# A helical minibinder against phytanoyl-CoA dioxygenase

The starting design is an 80-residue minibinder that lays its first and third helices across a surface of phytanoyl-CoA dioxygenase formed mostly by loops.

Target sequence: MRLNQGQVDDYRSNGFLLLESLLDQREVESLRAAFERDSMIPGPQVVTEEGGTEVRAVYSSHQRQPEYARLIRDPRILRPVQQLLSSDVYIYQFKINAKSAFGGDKWAWHQDYLAWRLADGLPAPRQINVGVFLDDVTEFNGPVIFVPGSHRNGLVREGREDSAKSDQHLDPDDISLPPRQLAQLVSRHGMSSPKGPAGSLVLFSPEIVHGSAPNMSPFTRRLLIATYNDAANLPQPSGQARPAHVVCRDTEPLLALDMPFSENLDALTA

Starting binder sequence: DEEEREIARPFRKRQRALLQAIQNGDPGIEKRVNKFVEEVYEAAEELDSEYLEEKLEIFIQTFQAAADKNGVPLRIRRRR

Here is the predicted structure of the unmutated complex.
């Protein structure tokens, strides 16, 4: 599968691209079932909401669940990523952000590449994030909000340097944009919040400014994010590398499946 | 674009070997890196491949980052 030129142009101009309903309901249900199983496995890969037991994020599920191991190689996903980067790629990070009903917390305004450069010594922003909607995403359940075109200015280089880092993901206060600078970007570029049914995908730049509000609704919003990295763009951490569930160690380039990930799933899970 | 990815794959394996050599502080690494860079330039010219020229910049960035991380002096010659 290839993106048409209009889709390529939209991605490069806006810094994100929505592919509505790319996965069907059966495929979505298989991914949801995999999440339910994976989130029950105890370990450092599971991040809970502060002060509670609600799951906030689960890392590296593609290494444990065969549905996800195949999903990252689905030609409807991998071929567009290879097209946009003009490169072989591998999975840099794989996480599922669960924004629970009635209180799933916000994600602060940030650019992903700032965190990866600072923490992992990633030499260039040669990555694409692929977000997969495991639930319907509406204006009410804490959708990701992008500042369109904000990826074109590179790193803003603003952040709060006074908070301790988490070993699983950076503290948002260490990399968040100051309100004044965000307001200036928004006044120039606006805000856009891609929405759609479960099974929709959003591709987005490692340098696009984005965030999300808390989920006050009765509906969960689970967002799977597979971060693909150019196979030549290897991280060079100056100290200890972050845990393997946060920065994946297998850098061998992925090969696209011939068929959608859902073909022959019974053979893998039986 | 699969053809483009295929022409870069042999160089990517050599990139990884050179990154390890930089980390280990192997003698003669500056010469080896510049020989690799010259070979990619030559292949890009022979194949008339802007893709390989663009890929080379990423290779160079990874060598510089690895050298800086490990305190290895490394001057890489670019034709630009």
């Amino acid at each position: 599968m290839r993106l048409n030129q209009g889709q390529v142009d939209d991605y490069r101009s806006n810094g994100f691209l929505l592919l509505e309903s790319l996965l069907d309901q059966r495929e979505v249900e298989s991914l949801r079932a995999a999440f339910e199983r994976d989130s029950m496995i105890p370990g450092p890969q599971v991040v809970t909401e502060e002060g509670g037991t609600e799951v906030r994020a689960v890392y590296s599920s593609h290494q444990r669940q065969p549905e996800y191991a195949r999903l990252i190689r689905d030609p409807r996903i991998l071929r567009p990523v290879q097209q946009l980067l003009s490169s072989d790629v591998y999975i840099y990070q794989f996480k599922i952000n669960a924004k629970s009903a009635f209180g799933g917390d916000k994600w602060a305004w940030h650019q992903d590449y700032l965190a990866w450069r600072l923490a992992d010594g990633l030499p260039a922003p040669r990555q694409i994030n692929v977000g997969v909607f495991l639930d319907d995403v509406t204006e009410f359940n804490g959708p990701v909000i992008f500042v369109p075109g904000s990826h074109r200015n590179g790193l803003v280089r603003e952040g709060r340097e006074d908070s301790a880092k988490s070993d699983q993901h950076l503290d948002p206060d260490d990399i968040s944009l100051p309100p004044r600078q965000l307001a200036q970007l928004v006044s120039r570029h606006g805000m856009s919040s891609p929405k759609g049914p479960a099974g929709s995908l959003v591709l987005f730049s490692p340098e696009i400014v984005h965030g999300s509000a808390p989920n006050m609704s009765p509906f969960t919003r689970r967002l799977l994010i597979a971060t693909y990295n150019d196979a030549a763009n290897l991280p060079q951490p100056s100290g200890q590398a972050r845990p393997a569930h946060v920065v994946c160690r297998d850098t061998e380039p992925l090969l696209a499946l011939d068929m959608p990930f859902s073909e022959n799933l019974d053979a893998l899970t039986a | 674009d699969e053809e483009e990815r295929e022409i870069a794959r042999p160089f990517r394996k050599r990139q990884r070997a050179l990154l390890q050599a930089i980390q280990n502080g192997d003698p003669g690494i500056e010469k080896r890196v510049n020989k690799f860079v010259e070979e990619v330039y030559e292949a890009a010219e022979e194949l008339d491949s802007e893709y390989l020229e663009e890929k080379l910049e990423i290779f160079i960035q990874t060598f510089q980052a690895a050298a800086d991380k490990n305190g290895v002096p490394l001057r890489i010659r670019r034709r630009r």

Helix 1 presents a largely polar face. Its Arg5, Arg9 and Arg12 form salt bridges with target Asp88, while its Gln15 and Arg16 hydrogen-bond to the target backbone. On helix 3, Tyr51 meets target Ser86, Lys55 pairs with target Asp230, Ile58 and Phe59 rest against target Ala232, and Lys69 reaches target Pro237.

All structures and binding effects described here are computed, not measured. Each trial starts from the best design so far and is judged against it, and mutations always refer to the binder.

## Helix 1 beside target Asp88

The first trial, p.Arg5His, is predicted to bind worse and is set aside. Binder Arg5 lies against target Gln82, Ser87 and Asp88, pairing with the last through its charge. Histidine is shorter and usually neutral, so it probably cannot keep that salt bridge, although this variant yields no reliable pose to inspect.

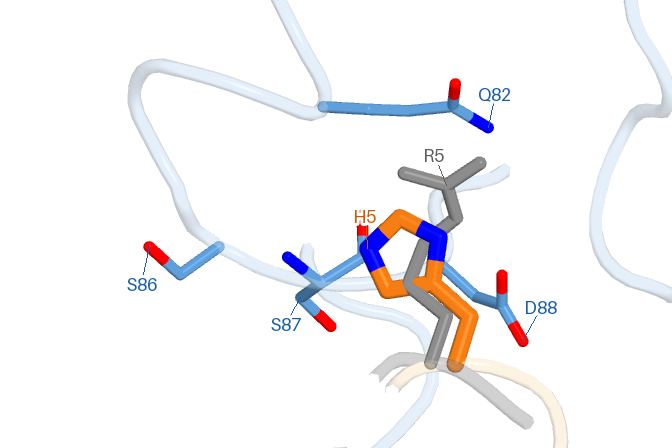
The site of p.Arg5His, with the old side chain in gray, the new one in orange, and target Gln82, Ser86, Ser87 and Asp88 in blue. In every panel, a dashed line is a polar contact in that particular model; the text goes by what most predictions agree on, which may be fewer bonds.

With p.Arg5Lys, predicted affinity also decreases, and Arg5 stays. The placement of the binder is again uncertain. Since lysine keeps the positive charge, the two substitutions together suggest that the site depends on arginine's reach or its flat, hydrogen-bonding guanidinium group.

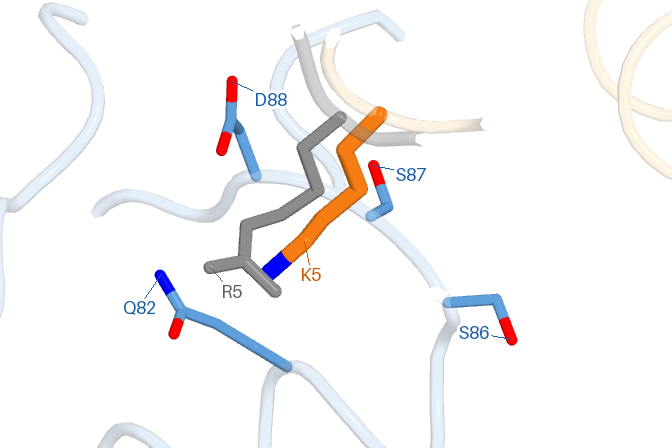
The mutation p.Arg5Lys beside target Gln82, Ser86, Ser87 and Asp88.

## Helix 3 along the target loops

The mutation p.Gln61Leu comes out ahead in the prediction and is carried forward. Both glutamine and leucine only graze target Pro123 and Ala124, so the contacts do not explain the gain. Leucine may suit this nonpolar edge or help helix 3 hold its shape.

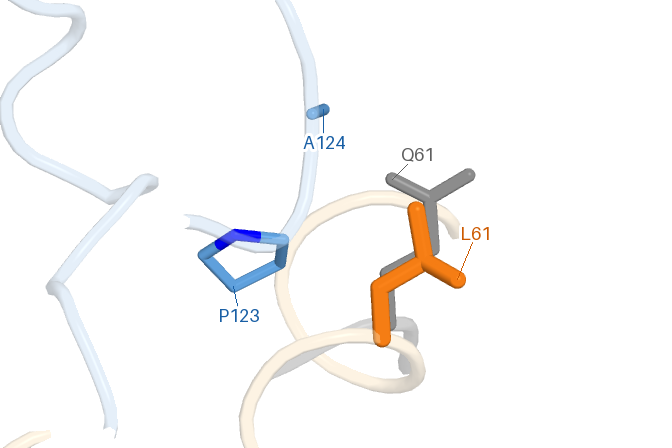
The mutation p.Gln61Leu near target Pro123 and Ala124.

The pair p.Tyr51Asn + p.Lys69Arg comes out behind in the prediction and is dropped. Binder Tyr51 leans on target Ser86 and hydrogen-bonds to its backbone, whereas the smaller Asn51 finds no lasting partner. The binder also sits differently: Lys69 lies along target Gln236, Pro237 and Ser238, but Arg69 meets target Arg152 and forms a salt bridge with target Glu207. Either mutation, or both, could be responsible.

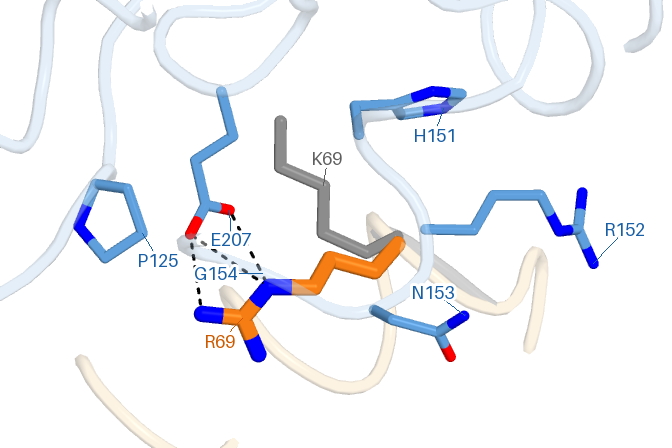
The mutation p.Lys69Arg, with the old binder overlaid on the new pose, near target residues including Arg152 and Glu207.

Predicted affinity decreases sharply with p.Ile58His, which is discarded. Binder Ile58 fits against target Arg126, Ala232 and Asn233. The histidine variant cannot be placed with confidence, but a broad, polar ring plausibly fits poorly where a branched aliphatic group sits.

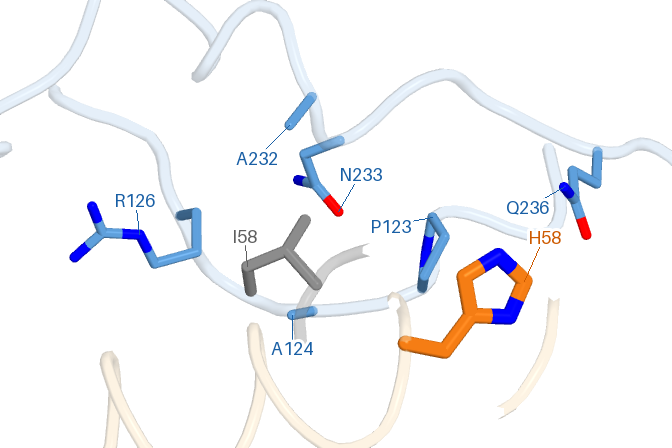
The mutation p.Ile58His among target residues including Arg126, Ala232 and Asn233.

The mutation p.Tyr51Trp is predicted to stabilize the complex and joins Leu61 in the best design so far. Tryptophan keeps both the packing against target Ser86 and the hydrogen bond to its backbone, and binder Glu4 gains a hydrogen bond to the same serine. Like tyrosine, tryptophan combines an aromatic surface with a hydrogen-bond donor, and its larger ring system may cover this loop more fully.

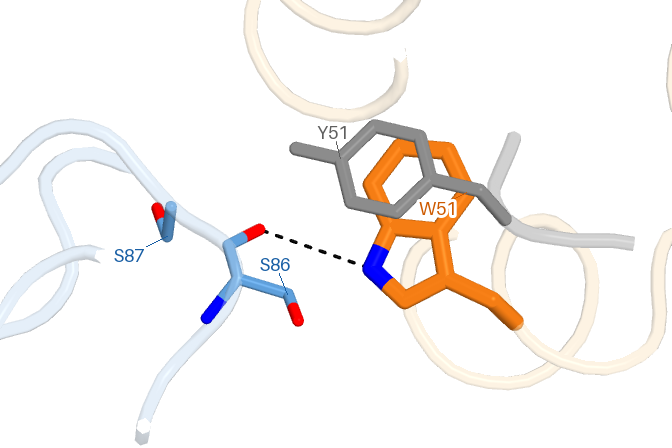
The mutation p.Tyr51Trp beside target Ser86 and Ser87.

## The patch around target Ala232

With p.Ile58Val, predicted affinity increases, and the valine is kept. It touches target Arg126, Ala232 and Asn233 just as isoleucine does, while binder Lys69 picks up packing against target Gln236. Taken with the histidine result, this suggests a tight space in which a compact aliphatic side chain lets the helix settle more comfortably.

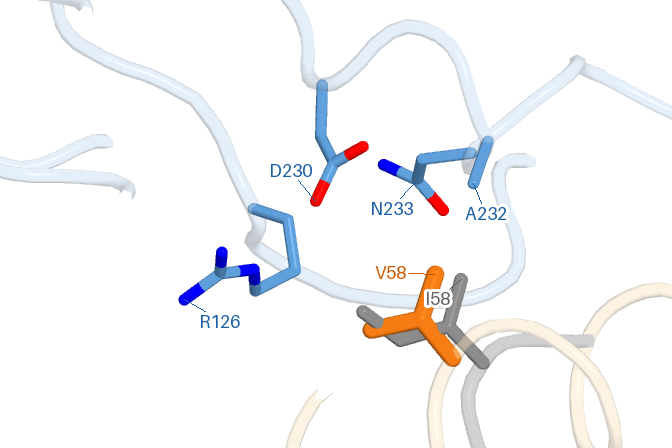
The mutation p.Ile58Val with target Arg126, Asp230, Ala232 and Asn233.

One position along, p.Phe59Ala is predicted to bind far worse and is not retained. The ring of binder Phe59 rests on target Ala232, and without it no dependable pose emerges. A methyl group probably leaves too much space unfilled, whether at the interface or within the binder itself.

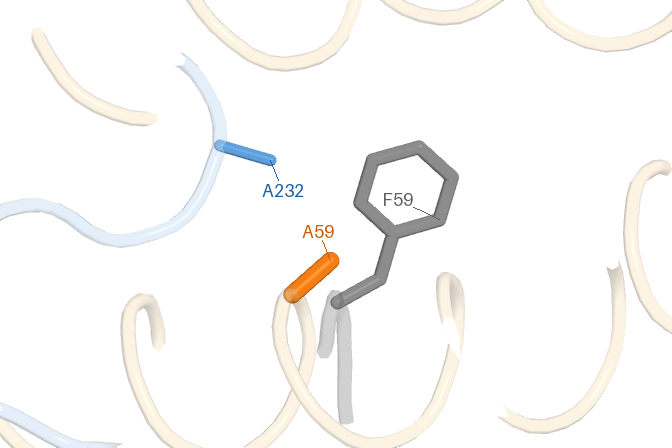
The mutation p.Phe59Ala next to target Ala232.

The alternative p.Phe59Met also comes out far behind in the prediction, so Phe59 remains. Methionine only brushes target Ala232. Elsewhere, binder Leu19 and Thr62 gain packing against target Leu234 and Asn233, respectively, and binder Trp51 makes its hydrogen bond to the target Ser86 backbone, a bond that comes and goes between models. However, binder Arg5 loses its packing against target Gln82, and binder Arg9 loses both packing and salt bridge with target Asp88. Since neither alanine nor flexible methionine can stand in, the ring's rigid bulk appears to matter more than hydrophobicity alone.

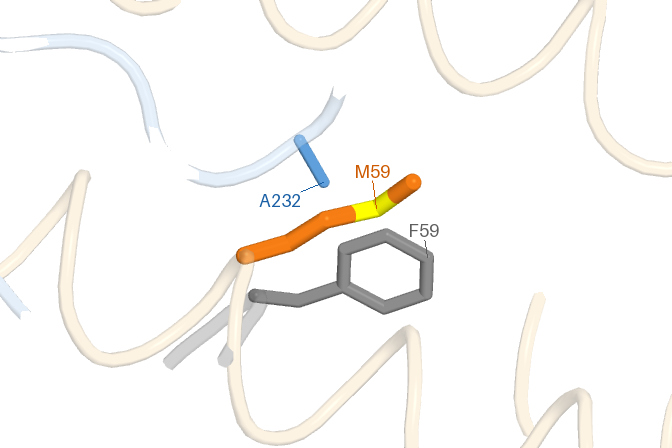
The mutation p.Phe59Met next to target Ala232.

The mutation p.Thr62Ser leaves predicted affinity about the same and is not adopted. Binder Thr62 lies against target Pro123 and hydrogen-bonds to the backbone of target Ala232, while serine makes only glancing contact with either. The threonine's interactions thus seem to contribute little on balance.

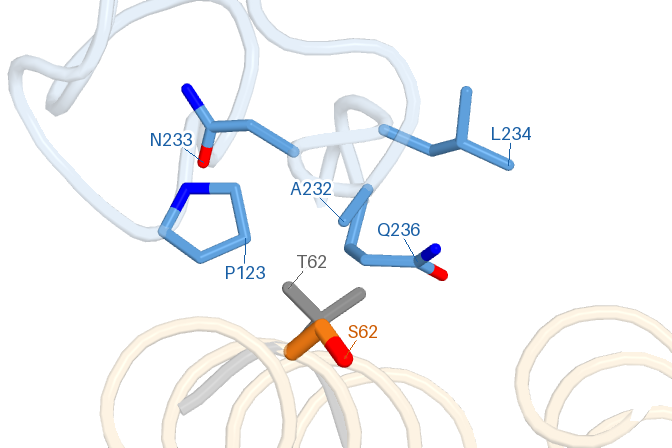
The mutation p.Thr62Ser near target residues including Pro123 and Ala232.

## Charged positions in and around the interface

Together, p.Ala17Glu + p.Glu54Arg are predicted to destabilize the complex, and neither is kept. Position 17 on helix 1 and position 54 on helix 3 have no persistent target contact before or after. The bond from binder Trp51 to the target Ser86 backbone appears, while binder Arg9 loses its packing against target Asp88. An indirect effect of charge or helix stability is possible, but the contacts give no clear cause.

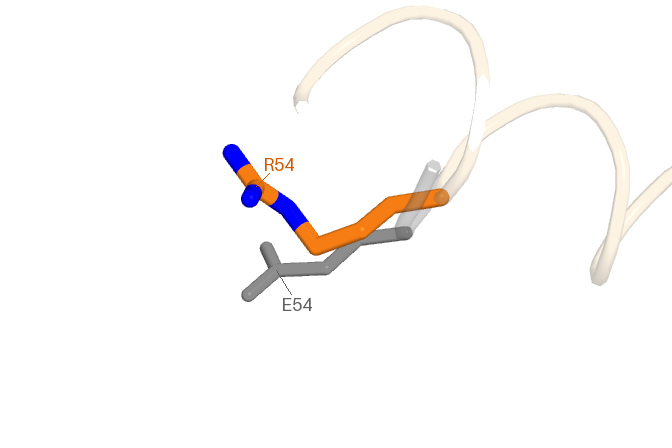
The mutation p.Glu54Arg, with no target residue near enough to be drawn.

The combination p.Asp26Glu + p.Lys55His is predicted to bind better, and both mutations are carried forward. Binder position 26, in a loop, has no steady target partner in either form. On helix 3, Lys55 hydrogen-bonds to target Ser87 and forms a salt bridge with target Asp230, but also brings its charge close to target Arg126. His55 simply hydrogen-bonds to Asp230, and binder Trp51 regains its packing and backbone hydrogen bond at target Ser86. A mostly neutral histidine may satisfy the aspartate without repelling the arginine, though its share of the gain cannot be separated from that of Glu26.

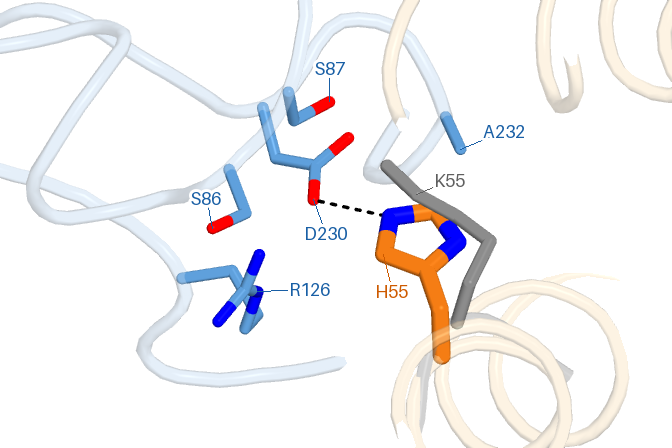
The mutation p.Lys55His among target Ser86, Ser87, Arg126, Asp230 and Ala232.

Made alone, p.Lys69Arg causes a large decrease in predicted affinity and is rejected. Binder Lys69 lies along target Gln236 and Pro237, and arginine exchanges that packing for a hydrogen bond to the Pro237 backbone. The fit of lysine's slender chain may be worth more than the new bond. This agrees with the earlier paired trial containing Arg69, without showing that arginine caused that loss.

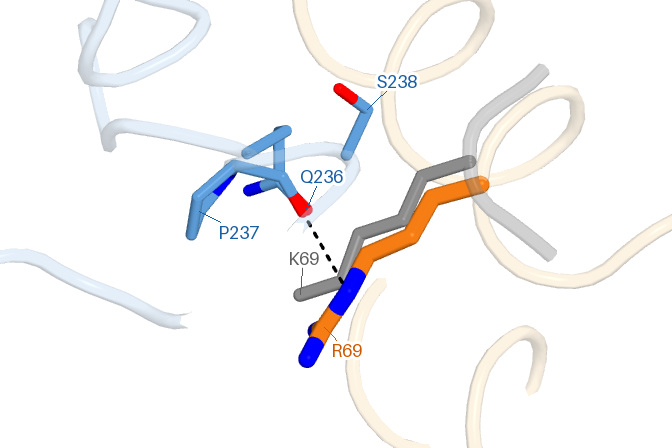
The mutation p.Lys69Arg beside target Gln236, Pro237 and Ser238.

With p.Glu42Asp, the design comes out roughly level in the prediction, and Glu42 stays. Neither side chain engages the target from this position on helix 2, so a shorter acid with the same charge plausibly makes little difference.

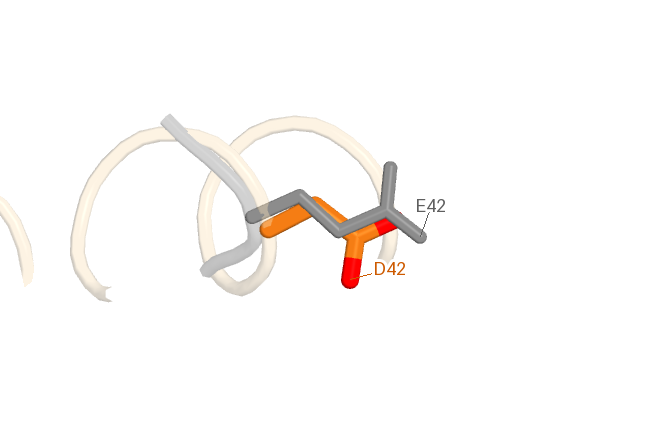
The mutation p.Glu42Asp, with no target residue close enough to show.

The mutation p.Arg12Lys is predicted to destabilize the complex greatly and is left out. On helix 1, Arg12 forms a salt bridge with target Asp88 and lies against target Ala231 and Pro253. Lysine instead pairs with target Asp230, hydrogen-bonds to target Ser87 and touches target Ala232, while binder Glu4 loses its hydrogen bond to target Ser86. The new salt bridge apparently cannot replace the original arrangement: as at position 5, keeping the charge is not enough.

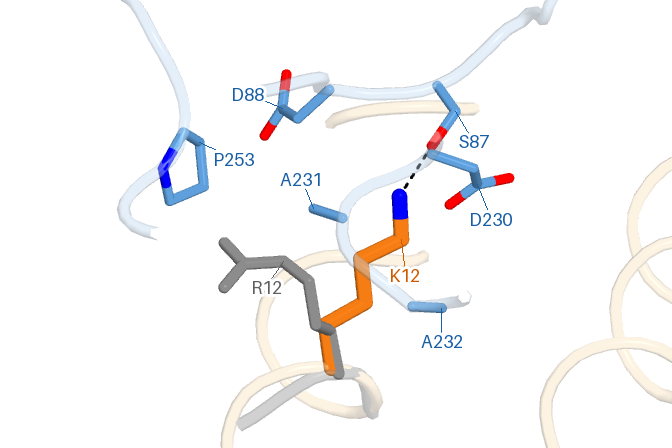
The mutation p.Arg12Lys with target Ser87, Asp88, Asp230, Ala231, Ala232 and Pro253.

## The interface as a whole

The best design overall carries p.Asp26Glu + p.Tyr51Trp + p.Lys55His + p.Ile58Val + p.Gln61Leu. It is predicted to bind far better than the starting design, and its interface is modelled with confidence.

Final binder sequence: DEEEREIARPFRKRQRALLQAIQNGEPGIEKRVNKFVEEVYEAAEELDSEWLEEHLEVFILTFQAAADKNGVPLRIRRRR

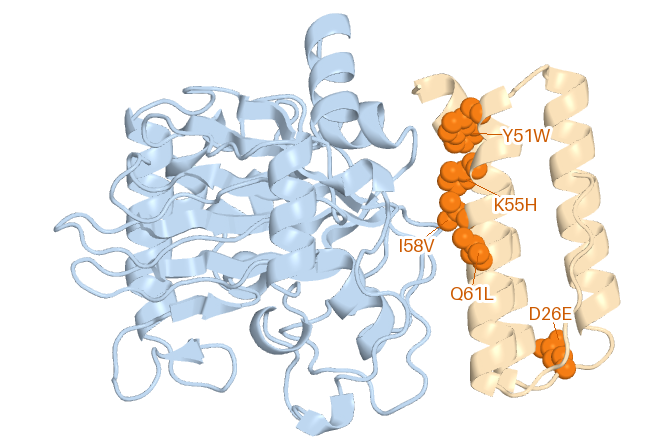
The whole final complex, with the target in pale blue, the binder in pale orange, and side chains that differ from the start as orange spheres.

On helix 1, the predictions favor arginine at positions 5 and 12, directed at target Asp88. Binder Arg9 joins them, and binder Gln15 and Arg16 bond to the target backbone, although these three positions go untested.

On helix 3, they favor a large aromatic hydrogen-bond donor at 51 against target Ser86, a compact aliphatic residue at 58 and phenylalanine at 59 around target Ala232, leucine at 61 on the rim, and lysine at 69 along target Gln236 and Pro237. Histidine at 55, facing target Asp230, is favored in company with binder Glu26. Binder positions 42 and 62 tolerate the conservative changes tried.

The predictions argue against histidine at 58, removing the ring at 59, and treating lysine and arginine as interchangeable at 5, 12 or 69. At these charged positions, the target appears to select for the shape of a side chain as well as its charge.